# Fitting a minibinder to the Leptospira PIN toxin

A lone tryptophan sits on a strand of the PIN toxin from Leptospira, within a site that includes an open strand edge and a helix bearing both oily and acidic side chains. This tutorial compares variants of a 66-residue minibinder against that site.

Target sequence: MKFFIDAQLPRSLVELFKKKKIEALHVEDLPNGNKTSDSEIVKYCDSNQYILVTKDFDFLDSFLLRKNPARLLIITTGNIKNRELLMLFDQFLSIIVEEFNHENWIEISNEGLIIHSDK

Starting binder: GKLEKLYKRLFKRILQEENKELLKEVKGEERGIKNGPYIIVISKEFMRILKKRVRKRLKKELKKMQ

Backbone model:
């Protein structure tokens, strides 16, 4: 299971995923880096079976209307410190990985982890 | 172009606002413990209702921009 981390999220998140033995890629690692378009990001994720990790509601819009990206982890906490974001991922990542075996839309919010069930 | 960017920004704002408001209205299945991570499971119907609200509001906002 592989995660693709959008430009608005810190590169240190890749290191947290690696520490937990989960493959992750940051958009900076692509040829165009942080200038990679939204459509290119979605296409890359779906073609290579990455779960898109983002704060940008443009990707939720695309998920809801066009079913791409195929799997979305959206962060709706607003503006929080990187340390706090890393703590949320440290707390939830095992559960997130398990749920993405059968779900397509998960949200990290101020209220906790929200799993949007297909059922 | 500039019109496409304006449309996307409007859609993004509406989606963000409606998602937040709908989450307040629904009662998901809670799966957390007091000292553990808080987890809410929300049914597939959420997506359907959210899409309907966003579409309705987007139509309304676009009319104002004639």
């Amino acid at each position: 299971m592989k995660f693709f981390i959008d430009a608005q999220l810190p590169r240190s998140l890749v290191e947290l995923f690696k520490k937990k033995k989960i493959e992750a890629l940051h958009v900076e690692d692509l040829p165009n880096g942080n200038k990679t378009s939204d459509s290119e990001i979605v296409k890359y994720c779906d073609s290579n079976q990455y779960i898109l990790v983002t704060k940008d509601f443009d990707f939720l819009d695309s998920f809801l209307l066009r079913k791409n990206p195929a799997r979305l982890l959206i962060i709706t906490t607003g503006n929080i410190k990187n340390r706090e974001l890393l703590m949320l991922f440290d707390q939830f990542l095992s559960i997130i990985v398990e749920e993405f075996n059968h779900e397509n839309w998960i949200e990290i919010s101020n209220e906790g982890l929200i799993i949007h069930s297909d059922k | 172009g500039k019109l496409e960017k304006l449309y996307k920004r409007l859609f993004k704002r509406i989606l963000q606002e409606e998602n937040k408001e709908l989450l307040k209205e629904v009662k998901g299945e809670e799966r957390g413990i007091k000292n553990g991570p808080y987890i809410i499971v929300i049914s597939k119907e959420f997506m359907r209702i959210l899409k309907k609200r966003v579409r309705k509001r987007l139509k309304k906002e676009l009319k104002k921009m004639q």

Every structure and outcome here is computed, not measured. Each step makes one edit to the baseline, the best binder so far, and the edit carries forward only where stated.

## The first helix, the strand and its flanking loops

Problem: N19, on the binder's first helix, just brushes target F57, W105 and E107. What does N19->W do?

Solution: Computed binding goes down sharply, and no reliable bound structure emerges. The gap is probably too small for tryptophan.

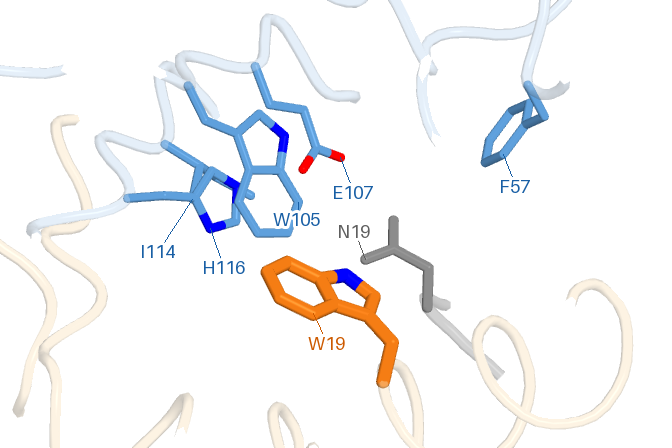
N19->W near target F57, W105 and E107, with the old side chain gray, the new one orange and target residues blue. Only one of the repeated predictions is pictured each time, with dashes for its possible hydrogen bonds; a bond that most other predictions lack is treated as absent in the text.

Problem: Binder loop residue Y38 rests on target G112 and shares a backbone hydrogen bond with target L113. How does Y38->P fare?

Solution: It scores far above the start and becomes the baseline. Proline keeps the bond and meets target E111, while binder K12, I40 and K44 gain contacts and L23 loses one. Removing the bulky ring may let the neighboring strand settle.

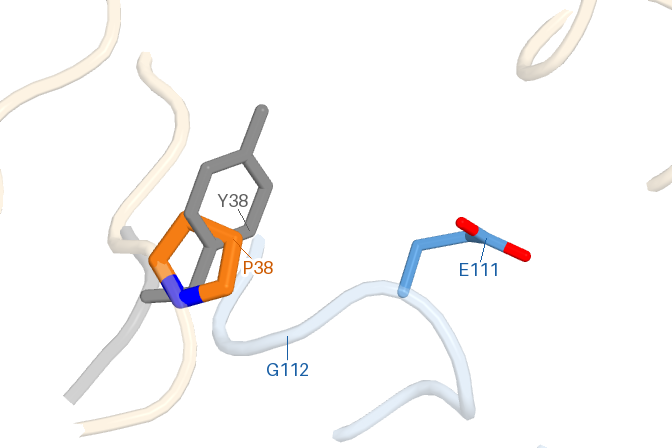
Y38->P beside target E111 and G112.

Problem: S43, in the loop after the binder's strand, grazes target S117 and K119. What follows from S43->T?

Solution: The edit is expected to hurt badly. The binder cannot be placed with confidence, suggesting that this turn has little room for a branched side chain.

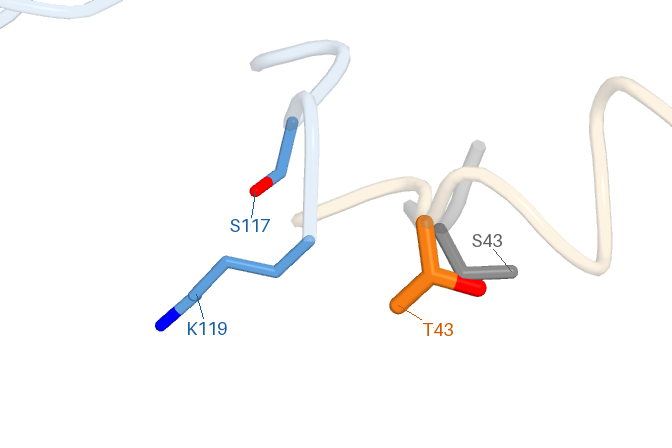
S43->T beside target S117 and K119.

Problem: Q16, on the binder's first helix, leans against target F57. Does Q16->V matter?

Solution: It scores about level with the baseline. Valine also covers F57, so the glutamine amide seems dispensable.

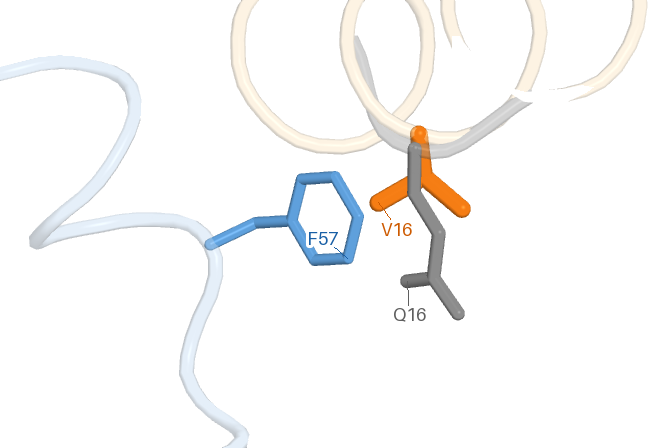
Q16->V against target F57.

Problem: Binder strand residue I40 pairs its backbone with target L113 and I115 and lies against I114. What about I40->F?

Solution: The calculation strongly disfavors it. The ring keeps those contacts and reaches target E111, but binder K12 loses its salt bridges to target D56 and D58. In this baseline, the added bulk may shift the first helix.

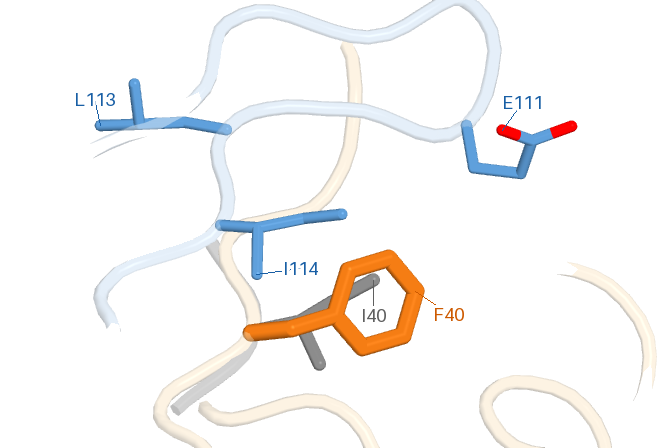
I40->F among target E111, L113 and I114.

Problem: Binder P38 touches target E111 and bonds to the L113 backbone. How does P38->K compare?

Solution: Computed binding hardly moves. Lysine keeps only the backbone bond, which suggests that the earlier gain owes more to losing tyrosine than to proline's rigidity.

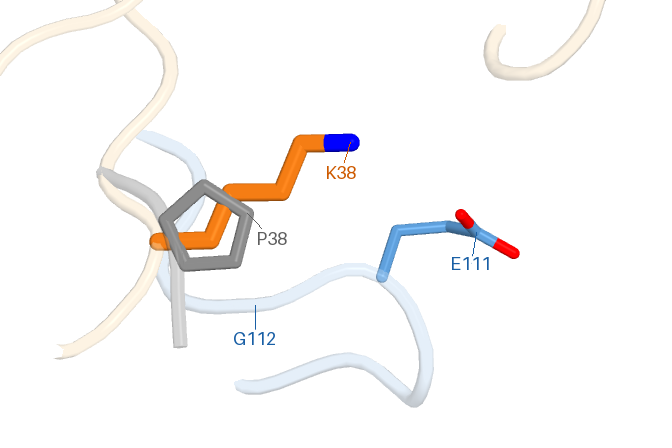
P38->K near target E111 and G112.

Problem: L15, on the binder's first helix, nestles among target F57, L60, D61 and L64. What happens with L15->W?

Solution: The predicted effect is strongly negative, with no dependable model of the complex. Tryptophan likely overfills a hollow that suits leucine.

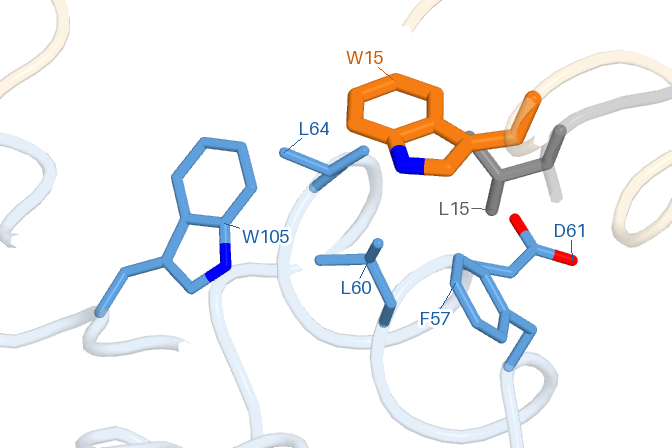
L15->W laid onto the earlier design's pose, among target F57, L60, D61 and L64.

Problem: Binder S43 makes only glancing contact with target S117 and K119. Where does S43->H land?

Solution: It scores far below the baseline, and its placement is uncertain. Taken with threonine, this suggests that the turn needs serine's small size, though the contacts alone do not show why.

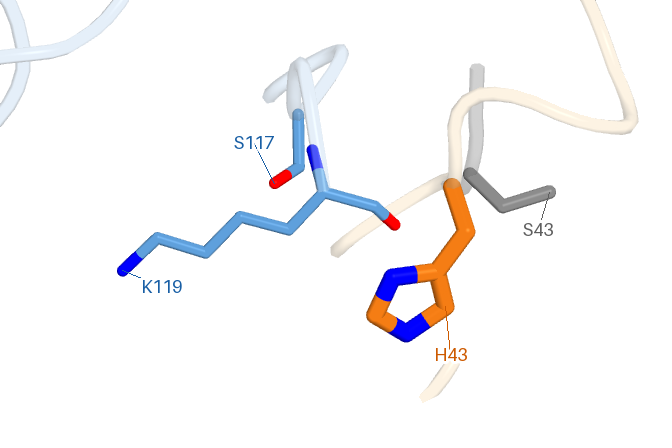
S43->H next to target S117 and K119.

## The strand's end and the two helices

Problem: I42 ends the binder's strand, touching target I114 and pairing with the backbone of I115 and S117. What does I42->Q bring?

Solution: Computed binding goes up, and the edit joins the baseline. Glutamine keeps those contacts and adds target H116, while binder L23 and P38 pick up target I114 and G112, respectively. A longer, polar side chain may suit the histidine.

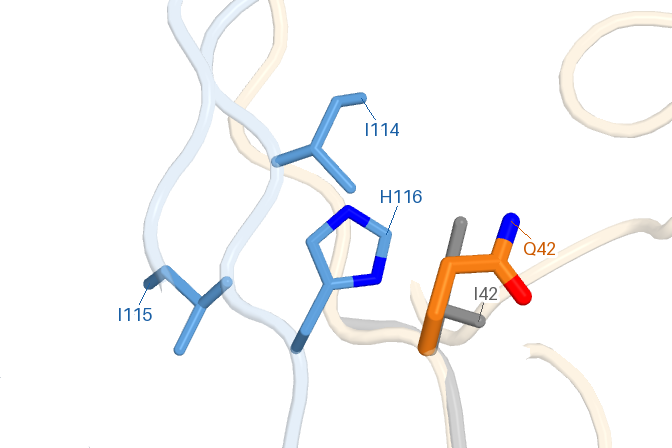
I42->Q alongside target I114, I115 and H116.

Problem: M47, on the binder's second helix, lies over target L64 and W105. How is M47->K received?

Solution: The predicted effect is neutral. Lysine's hydrocarbon stem preserves both contacts, and its tip forms a salt bridge with target D118, perhaps only repaying the cost of shedding water.

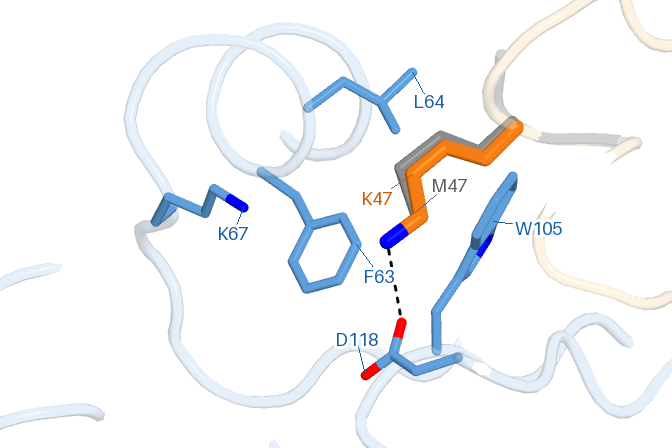
M47->K with target L64, W105 and D118.

Problem: F11, on the binder's first helix, sits against target D61. What comes of F11->Y?

Solution: The calculation has no clear preference. The new hydroxyl hydrogen-bonds to D61, but may merely replace a bond that water supplies.

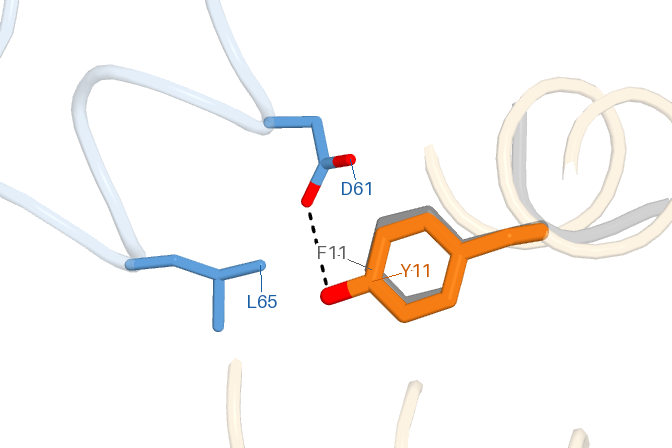
F11->Y near target D61 and L65.

Problem: Binder Q42 spans target I114 and H116. Which way does Q42->L go?

Solution: This edit is expected to hurt. Leucine retains the backbone pairing and I114 but loses H116. Both oily residues rank below glutamine, pointing to a preference for its polar tip.

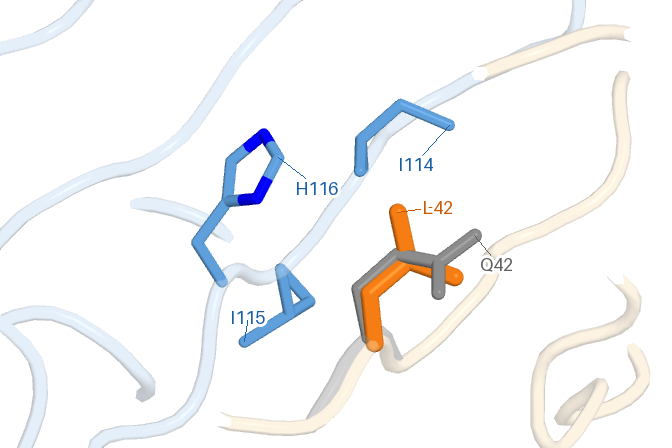
Q42->L alongside target I114, I115 and H116.

## Both faces of the strand and the second helix

Problem: With Q42 in place, binder I40 touches target E111 and I114. What does I40->F do in this setting?

Solution: It scores about the same as the baseline. The ring meets target I114, binder Q42 lets go of that residue, and binder K12 keeps its salt bridges. Tolerance for bulk here apparently depends on the neighbor at position 42.

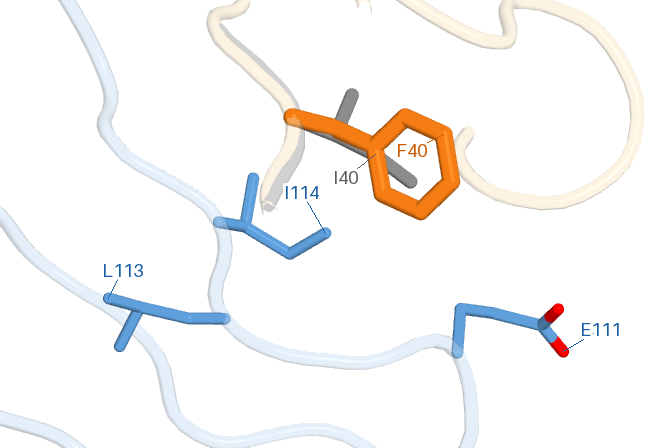
I40->F with target E111, L113 and I114.

Problem: L50, on the binder's second helix, scarcely reaches target L64 and W105. What is the effect of L50->V?

Solution: Computed binding drops steeply, leaving no trustworthy bound arrangement. Leucine may support the binder's own fold, a job that could be harder for valine, which is shorter and less suited to helices.

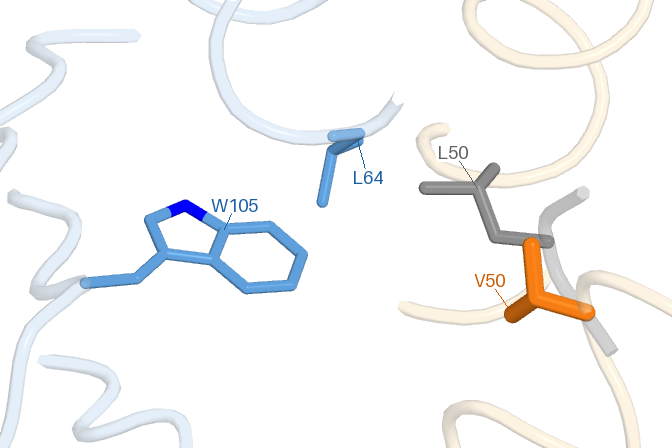
L50->V near target L64 and W105.

Problem: Binder strand residue I39 tucks against target I95, L113 and I115. How does I39->T score?

Solution: It roughly ties the baseline. Threonine retains only I115, while binder F11 and L15 gain target L65 and L64, respectively. Those gains may offset the loss, and threonine's branched shape still suits a strand.

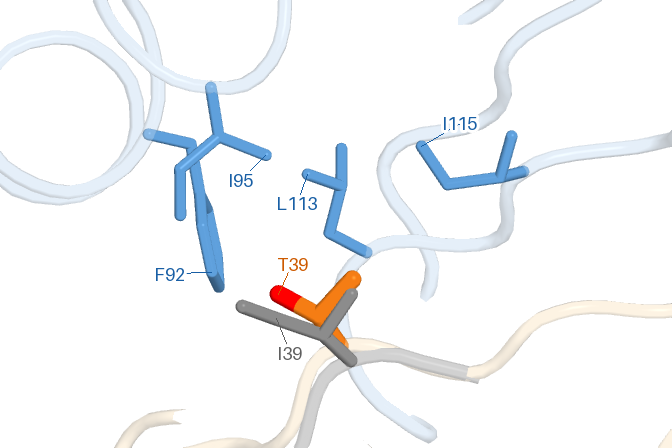
I39->T among target F92, I95, L113 and I115.

Problem: The side chain of binder I40 covers target E111 and I114. What changes with I40->K?

Solution: Computed binding holds steady. Both contacts vanish, but the bonds to target L113 and I115 remain, so this position probably contributes mainly through its backbone.

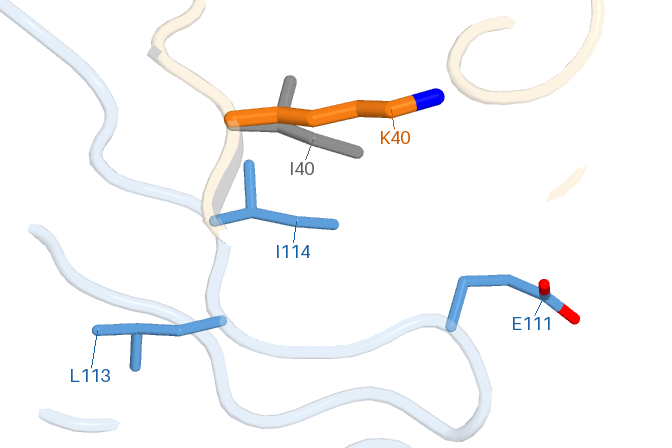
I40->K beside target E111, L113 and I114.

## The target's acidic helix and the binder's loop

Problem: Binder L15 contacts target F57, L60 and the acidic D61. What does L15->R yield?

Solution: The calculation heavily disfavors it. Arginine forms a salt bridge with D61, but binder K12 loses its bridge to target D56 and its packing against F57 and D58. Like tryptophan, arginine probably takes up too much room.

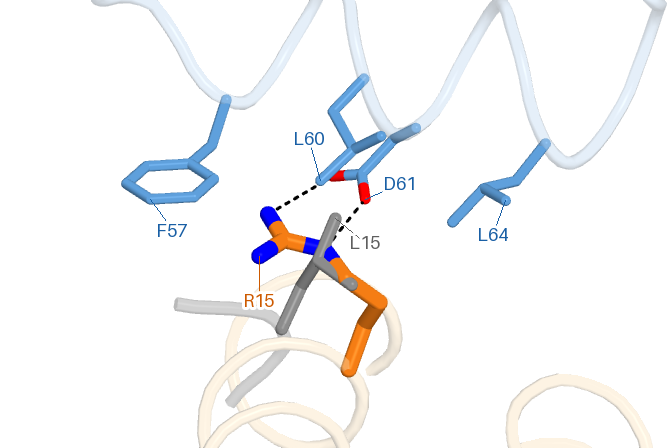
L15->R among target F57, L60, D61 and L64.

Problem: Binder F11 presents its ring to the same target D61. What does F11->K yield?

Solution: The predicted effect is positive, and the baseline takes on the edit. Lysine keeps the contact and adds a salt bridge, while binder N19 settles against target F57. An opposite charge likely suits this aspartate better than either aromatic ring.

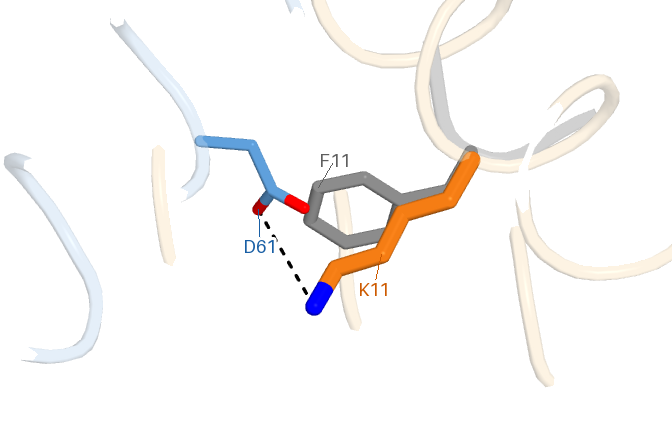
F11->K facing target D61.

Problem: Binder P38 now holds the target only through its backbone bond to L113. Where does P38->I rank?

Solution: It is expected neither to help nor to hurt. Isoleucine adds target G112, but some contacts go, including the salt bridge from binder R31 to target E99. Again, proline itself seems unnecessary.

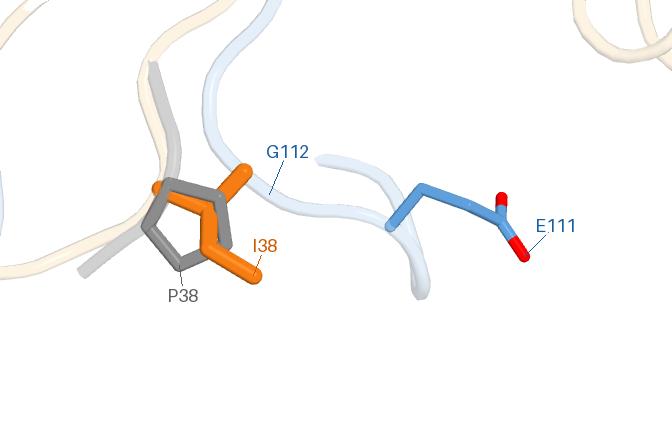
P38->I next to target E111 and G112.

## The whole interface

The best variant combines Y38->P, I42->Q and F11->K. It scores far above the start, and its interface is predicted with confidence.

Final binder: GKLEKLYKRLKKRILQEENKELLKEVKGEERGIKNGPPIIVQSKEFMRILKKRVRKRLKKELKKMQ

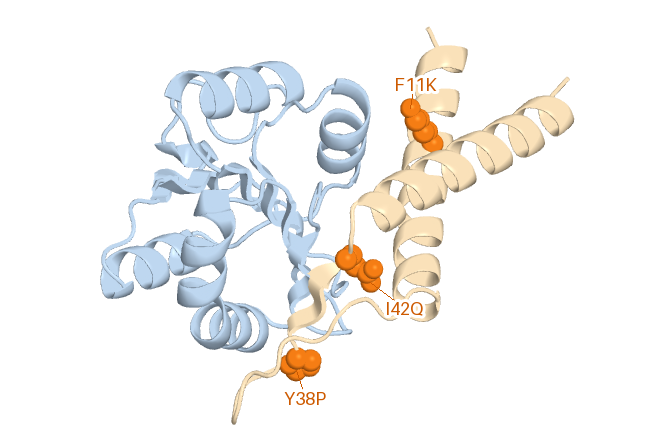
The final complex, with the target pale blue, the binder pale orange and side chains that differ from the start as orange spheres.

The predictions favor a binder that pairs its backbone at positions 38, 40, 42 and 44 with target L113, I115 and S117. Along that edge they prefer glutamine to an oily residue at 42, and proline, lysine or isoleucine to tyrosine at 38. Against the target's helix they favor leucine at binder position 15, with lysines at 11 and 12 meeting the aspartates. Binder F46 and M47 cover target W105, though lysine serves equally at 47. Binder positions 16, 39 and 40 also allow some variety, with a ring at 40 tolerated only alongside Q42.

The predictions argue against bulky replacements at binder positions 15 and 19, enlarging S43 or shortening L50. A residue that hardly meets this target can still need a close fit, and a new salt bridge appears worthwhile only if the surrounding packing survives.